Biochemist: The target is a toxin from Azospirillum: MHCWDDAKNEANRAKHGIDFAAAVLVFEALTVEFEVADSLARYGEVRLNAFGTIADRLFLCVYTPRCGWRHIISLRRASKKEVQLYG

The starting binder is a nanobody, numbered sequentially along its chain: QVQLQESGGGLVQPGGSLRLSCAASGSSIDSNVNGWYRQVPGKERELVATIASSGSTSFADSARGRFTISRGNAKNTVYLQMNNLKPEDTAVYYCWSLDTDSGLTATWGQGTQVTVSS

Co-folded model of the target and the binder:
Amino acid sequence: MHCWDDAKNEANRAKHGIDFAAAVLVFEALTVEFEVADSLARYGEVRLNAFGTIADRLFLCVYTPRCGWRHIISLRRASKKEVQLYG
Amino acid sequence: QVQLQESGGGLVQPGGSLRLSCAASGSSIDSNVNGWYRQVPGKERELVATIASSGSTSFADSARGRFTISRGNAKNTVYLQMNNLKPEDTAVYYCWSLDTDSGLTATWGQGTQVTVSS
């Protein structure tokens, strides 16, 4: 149920040290999920924020749903502010 | 460092079966999350199946009911049993291992080709 652009995954690994393959763990321990504000107008597609816990640390996966698949856009550790709001 | 080597790919007729193997060396993957992804050239890499360290499994909708994932008795090996294969299953299949204790770094195999054609 997960797919991604390999170039985006390489960029995510370079920027955050996290491979998109780890997104499966976010969804296994999902805490909260909600739409990215105005994503359709801003990006031409609906995007979702998915927060989930991996080894007691909160992570954010941003994705767009595509015909029963999750197209992964980014995956990173949640910021301190995000932990306060959603952790 | 873990190194992963896939095997078991090949040419098979529709309705046939294949068993892919992923052998790990360098370190144990028995406590990792492991899985299989596939990619058709020019398309995005897609999840097929995962197996957690607990033994719990998950599958993409396209694989559910036809594929199984398991760990080998000899340890450090993960298998993907693929049954009732269809032309749309044609892809390069990659073994993958994720160490959740080391900052979610992933290791990928080099891939094995599966071709389903009459």

How does it sit?

Structural biologist: It has no reliably predicted position on the target. Every structure and binding outcome here is computed rather than measured.

Biochemist: Take the binder's serine 58 to arginine in CDR2, with leucine 98 to asparagine in CDR3. Predicted gain, loss or no change?

Structural biologist: A loss. Neither design docks convincingly, so contacts can't explain it.

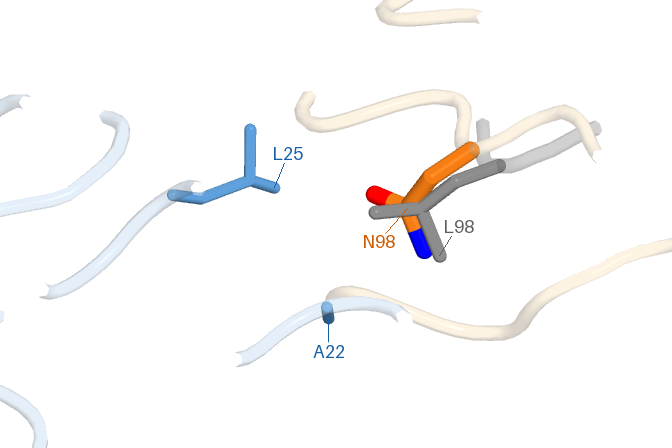
Leucine 98 to asparagine near target Ala22 and Leu25, with old side chains gray, new ones orange and target residues blue. These views use one predicted model apiece and draw its polar contacts as dashes; the discussion ignores those that don't recur across predictions.

Biochemist: Is serine 58 to lysine, with CDR3's tryptophan 96 to tyrosine and leucine 98 to arginine, a predicted improvement or regression?

Structural biologist: A regression. It adds positive charge, but placement remains uncertain.

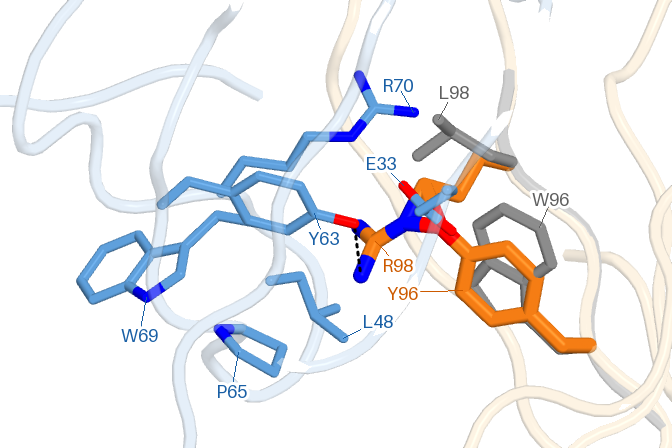
Leucine 98 to arginine and tryptophan 96 to tyrosine near target Tyr63 and Trp69, with the old binder overlaid on the new pose.

Biochemist: Do leucine 98 to isoleucine, glycine 103 to serine and leucine 104 to serine enhance predicted affinity?

Structural biologist: No, they diminish it. CDR3 loses hydrophobic bulk, with no dependable pose to interpret.

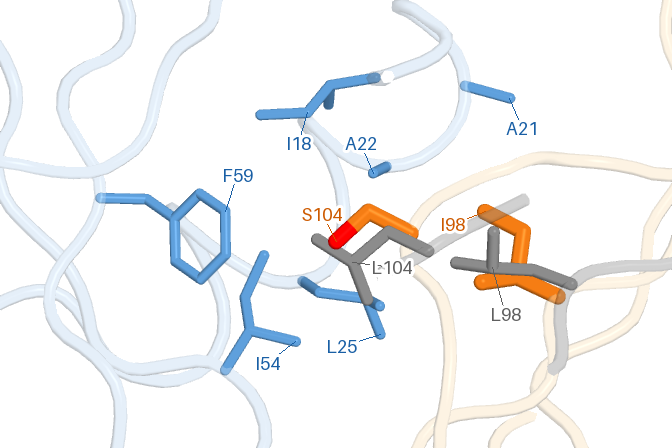
Leucine 104 to serine and leucine 98 to isoleucine near target Ile18, Leu25 and Phe59.

Biochemist: Does leucine 104 to arginine, with alanine 106 to tyrosine, raise modelled affinity?

Structural biologist: No, it reduces it. The binding site stays unresolved, and the starting design remains the current lead.

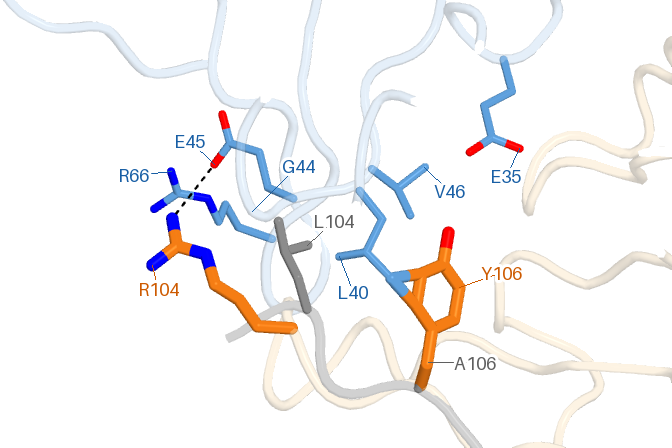
Leucine 104 to arginine and alanine 106 to tyrosine near target Glu35 and Glu45, with the old binder overlaid on the new pose.

Biochemist: Where do the predictions put valine 33 to phenylalanine in CDR1, with threonine 105 to alanine in CDR3?

Structural biologist: Above the current lead, so both edits stay. A credible pose appears, with Phe33 against the target's helical Val24, Leu25 and Glu28, and Ala105 grazing its Gly17 and Asp19. An aromatic ring plausibly suits that largely hydrophobic patch, though neither edit is isolated.

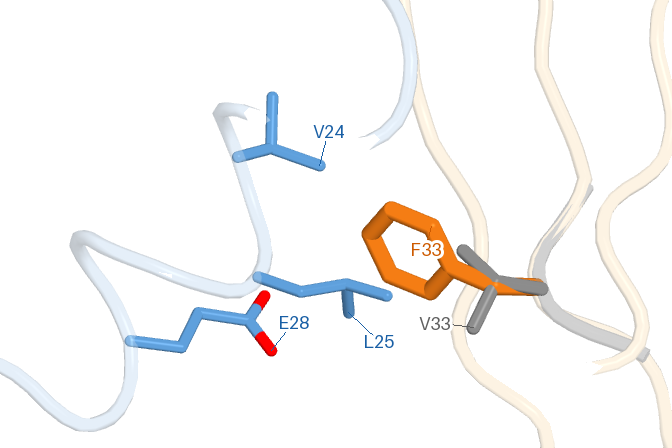
Valine 33 to phenylalanine beside target Val24, Leu25 and Glu28.

Biochemist: Has predicted binding improved with tryptophan 96 to serine and leucine 98 to phenylalanine?

Structural biologist: Yes, greatly, and both carry forward. Trp96 rests on target Ala21, which Ser96 only brushes. Phe98 keeps leucine's contacts with target Ala22 and Leu25 and adds Ala21, so the ring may use the vacated room. Binder Ala60 also reaches target Met1, and binder Ala106 gains a backbone hydrogen bond to target Arg13.

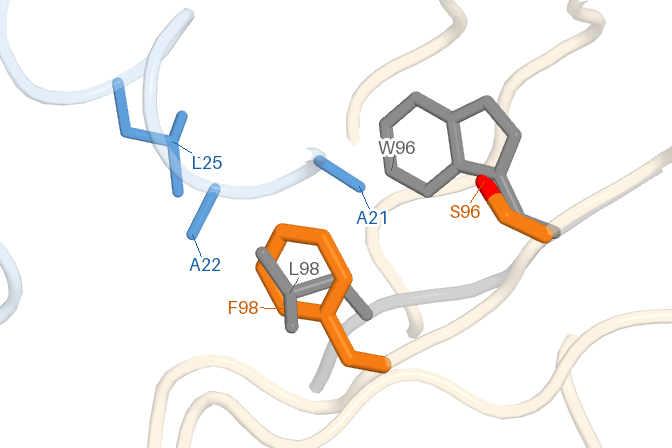
Leucine 98 to phenylalanine and tryptophan 96 to serine beside target Ala21, Ala22 and Leu25.

Biochemist: Leucine 104 to isoleucine, with alanine 106 to phenylalanine: predicted gain or loss?

Structural biologist: A large loss. Leu104 nestles among target Ile18, Ala22, Ile54 and Phe59, and pairs backbones with Asp19. Isoleucine keeps only Phe59, perhaps because it branches nearer the backbone. Phe106 adds target Ala21 but loses the Arg13 bond.

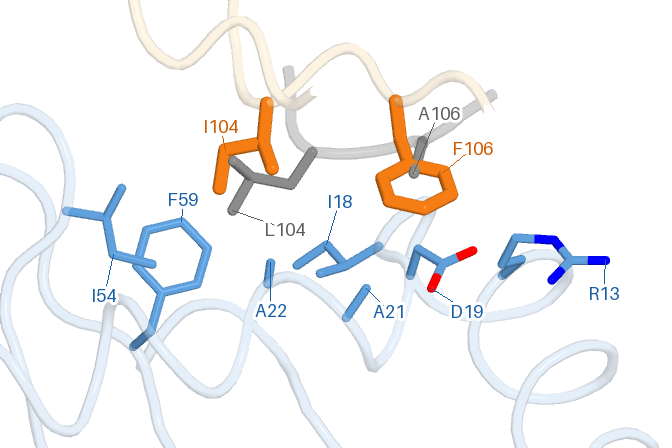
Leucine 104 to isoleucine and alanine 106 to phenylalanine near target Arg13, Asp19 and Phe59.

Biochemist: Are asparagine 34 to valine, serine 58 to asparagine and threonine 100 to proline a modelled improvement or regression?

Structural biologist: An improvement, giving a new current lead. Position 34, in CDR1, has no stable target contact either way, and Asn58 just reaches target Glu28. Thr100 lies against target Ile54, whereas Pro100 meets Leu25. Binder Trp108 leaves target Ala21. Proline might stiffen CDR3, but the credit can't be divided.

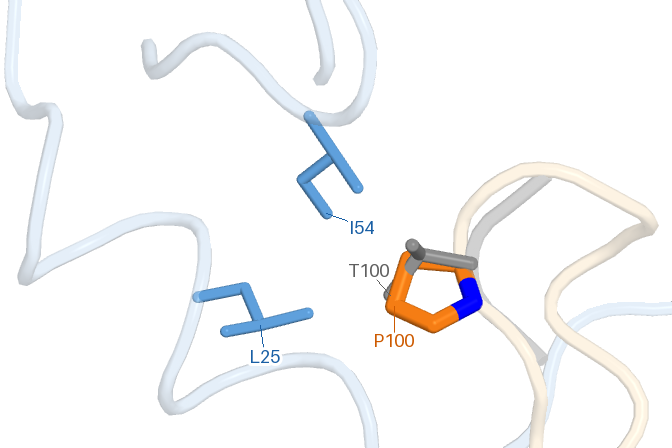
Threonine 100 to proline near target Leu25 and Ile54.

Biochemist: Do asparagine 58 to leucine and proline 100 to phenylalanine enhance predicted affinity?

Structural biologist: No, they diminish it. Leu58 only skims target Val24 and Glu28. Phe100 trades target Leu25 for Ile54 and Ala55, while binder Leu104 loses Ile54, suggesting the ring competes with its neighbor.

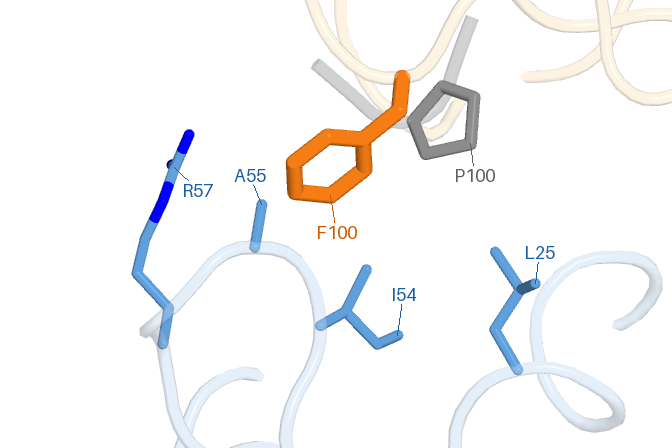
Proline 100 to phenylalanine near target Leu25, Ile54 and Ala55.

Biochemist: Does leucine 104 to arginine, with alanine 105 to valine, raise computed affinity?

Structural biologist: No, it falls sharply, and the pose becomes unreliable. Arginine's charge probably suits leucine's hydrophobic site poorly. Valine also adds bulk where Ala105 grazes target Arg13, Gly17 and Asp19.

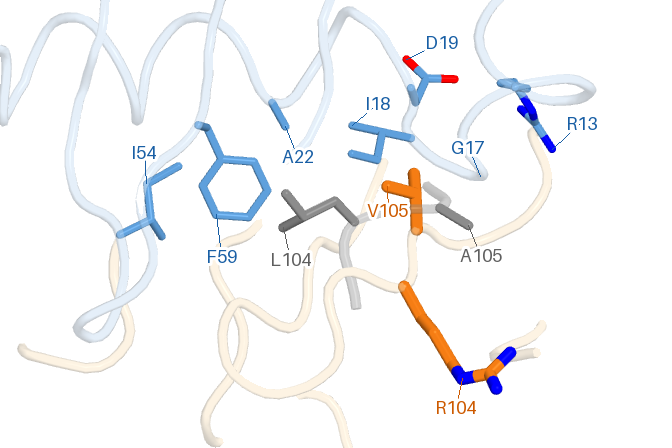
Leucine 104 to arginine and alanine 105 to valine near target Ile18, Asp19 and Phe59.

Biochemist: Where are asparagine 58 to serine, phenylalanine 98 to methionine and alanine 106 to aspartate predicted to land?

Structural biologist: Far below the current lead, without a trustworthy pose. Methionine replaces the ring covering target Ala21, Ala22 and Leu25, and aspartate could repel target Asp19, which Ala106 touches. The individual effects are unresolved.

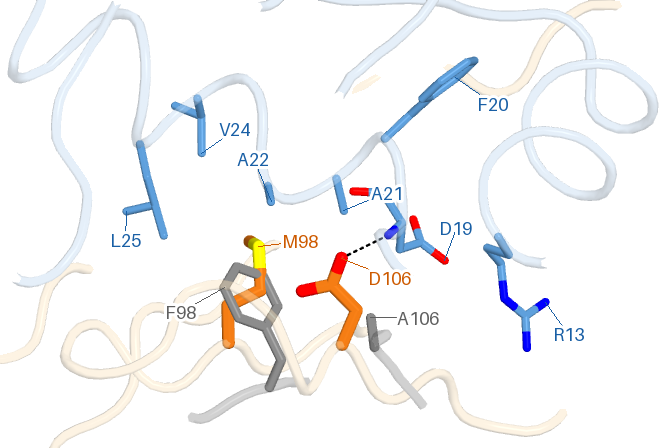
Phenylalanine 98 to methionine and alanine 106 to aspartate near target Asp19, Ala22 and Leu25.

Biochemist: Has modelled binding improved with proline 100 to glycine and alanine 106 to tryptophan?

Structural biologist: No, it has declined steeply. Gly100 gives up target Leu25 and scarcely reaches Ala55. Trp106 spreads onto target Ala21 and Ala22 but loses the Arg13 bond. Those alanines lose contact with binder Tyr37 and Phe98, respectively, which suggests crowding.

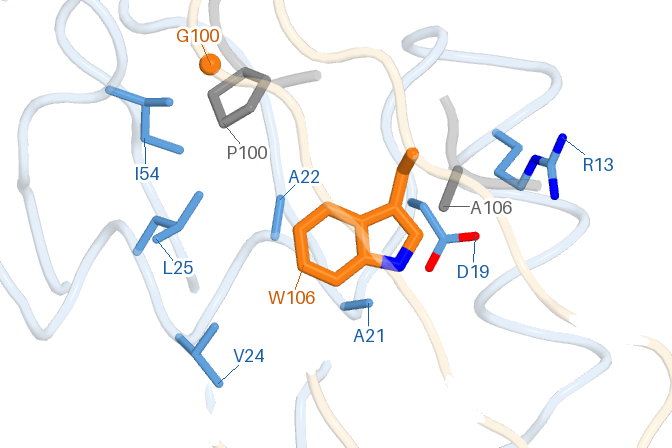
Alanine 106 to tryptophan and proline 100 to glycine near target Arg13, Ala21 and Leu25.

Biochemist: Phenylalanine 98 to isoleucine, with leucine 104 to phenylalanine: expected gain or loss?

Structural biologist: A loss. Phe104 preserves leucine's contacts and adds target Leu25, but Ile98 and Pro100 both lose that residue, and Ala106 loses its bond to target Arg13. Moving the ring apparently doesn't compensate.

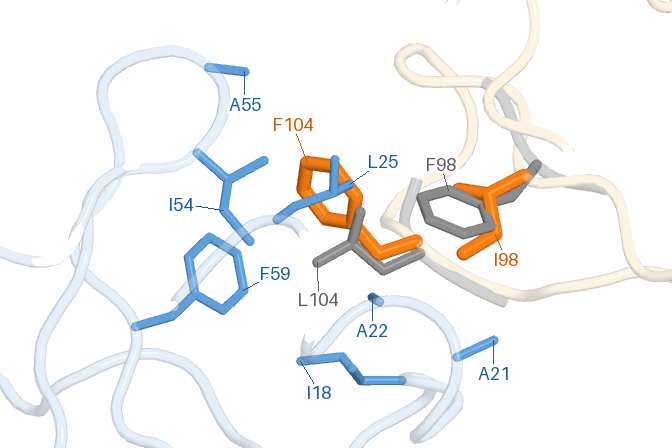
Leucine 104 to phenylalanine and phenylalanine 98 to isoleucine near target Ala22, Leu25 and Phe59.

Biochemist: Are leucine 104 to histidine and alanine 105 to glutamate a predicted improvement or regression?

Structural biologist: A major regression, with docking uncertain. Histidine is more polar than the leucine that fits against target Ile18 and Phe59, and glutamate may place like charge near target Asp19.

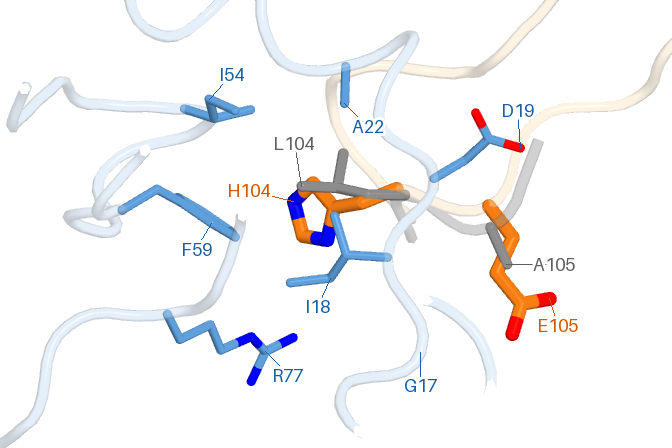
Leucine 104 to histidine and alanine 105 to glutamate near target Ile18, Asp19 and Phe59.

Biochemist: Do phenylalanine 33 to asparagine and leucine 104 to valine enhance modelled affinity?

Structural biologist: No, it drops markedly, and no convincing pose remains. The ring on target Val24 and Leu25 becomes a small amide, while valine may be too short for leucine's site.

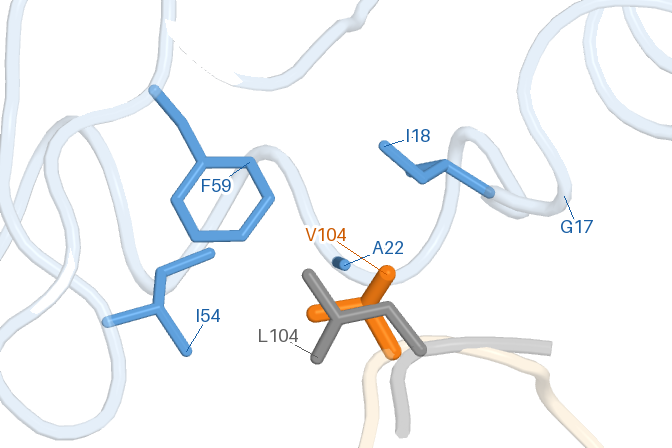
Leucine 104 to valine near target Ile18, Ile54 and Phe59.

Biochemist: Do asparagine 58 to proline and alanine 106 to methionine raise predicted affinity?

Structural biologist: No, they reduce it greatly, although Pro58 sits closer against target Glu28. Met106 reaches target Ala21 but loses the Arg13 bond. Binder Phe98 loses Ala21, and Leu104 loses target Ala22 and its Asp19 backbone pairing. Bulk at 106 again seems to unseat CDR3.

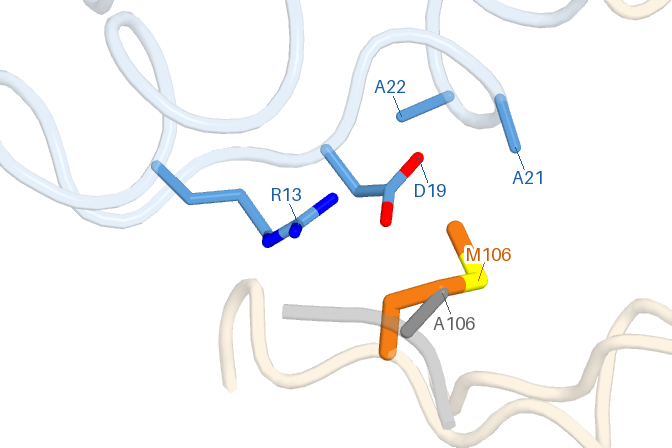
Alanine 106 to methionine near target Arg13, Asp19 and Ala21.

Biochemist: Which design is best overall?

Structural biologist: The current lead, predicted to bind far better than the start, with a confident interface. It carries Phe33, Val34, Asn58, Ser96, Phe98, Pro100 and Ala105: QVQLQESGGGLVQPGGSLRLSCAASGSSIDSNFVGWYRQVPGKERELVATIASSGSTNFADSARGRFTISRGNAKNTVYLQMNNLKPEDTAVYYCSSFDPDSGLAATWGQGTQVTVSS

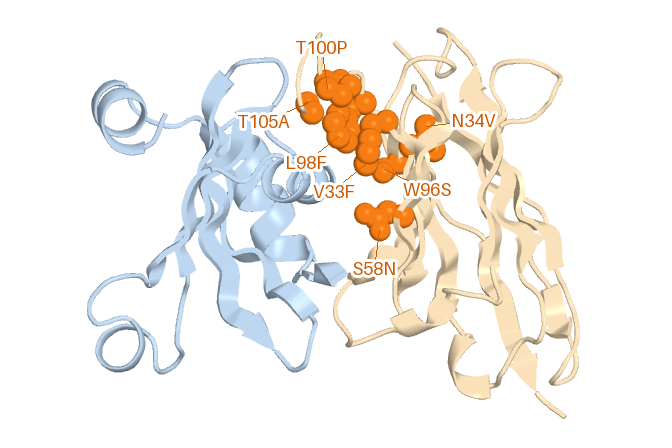
The final complex, with the target pale blue, the binder pale orange and side chains that differ from the start as orange spheres.

Biochemist: What does this target want from a binder?

Structural biologist: The predictions favor hydrophobic cover for its helical patch from Ala21 to Leu25, supplied by binder Phe33, Phe98 and Pro100, with a small residue at 96. They favor leucine at 104, against target Ile18, Ala22, Ile54 and Phe59, and alanines at 105 and 106, alongside backbone bonds to target Asp19 and Arg13.

The unedited framework also carries the modelled interface. Binder Arg45 and Leu47 pair backbones with target Trp4 and His2. Binder Glu44 and Arg45 form salt bridges with target Arg66 and Asp6, respectively, while binder Tyr37 and Trp108 lie against target Trp4.

The predictions disfavor polar or beta-branched residues at 104, bulk at 106, acids near target Asp19, and removing either phenylalanine ring. Because the edits come in groups, each preference remains an inference.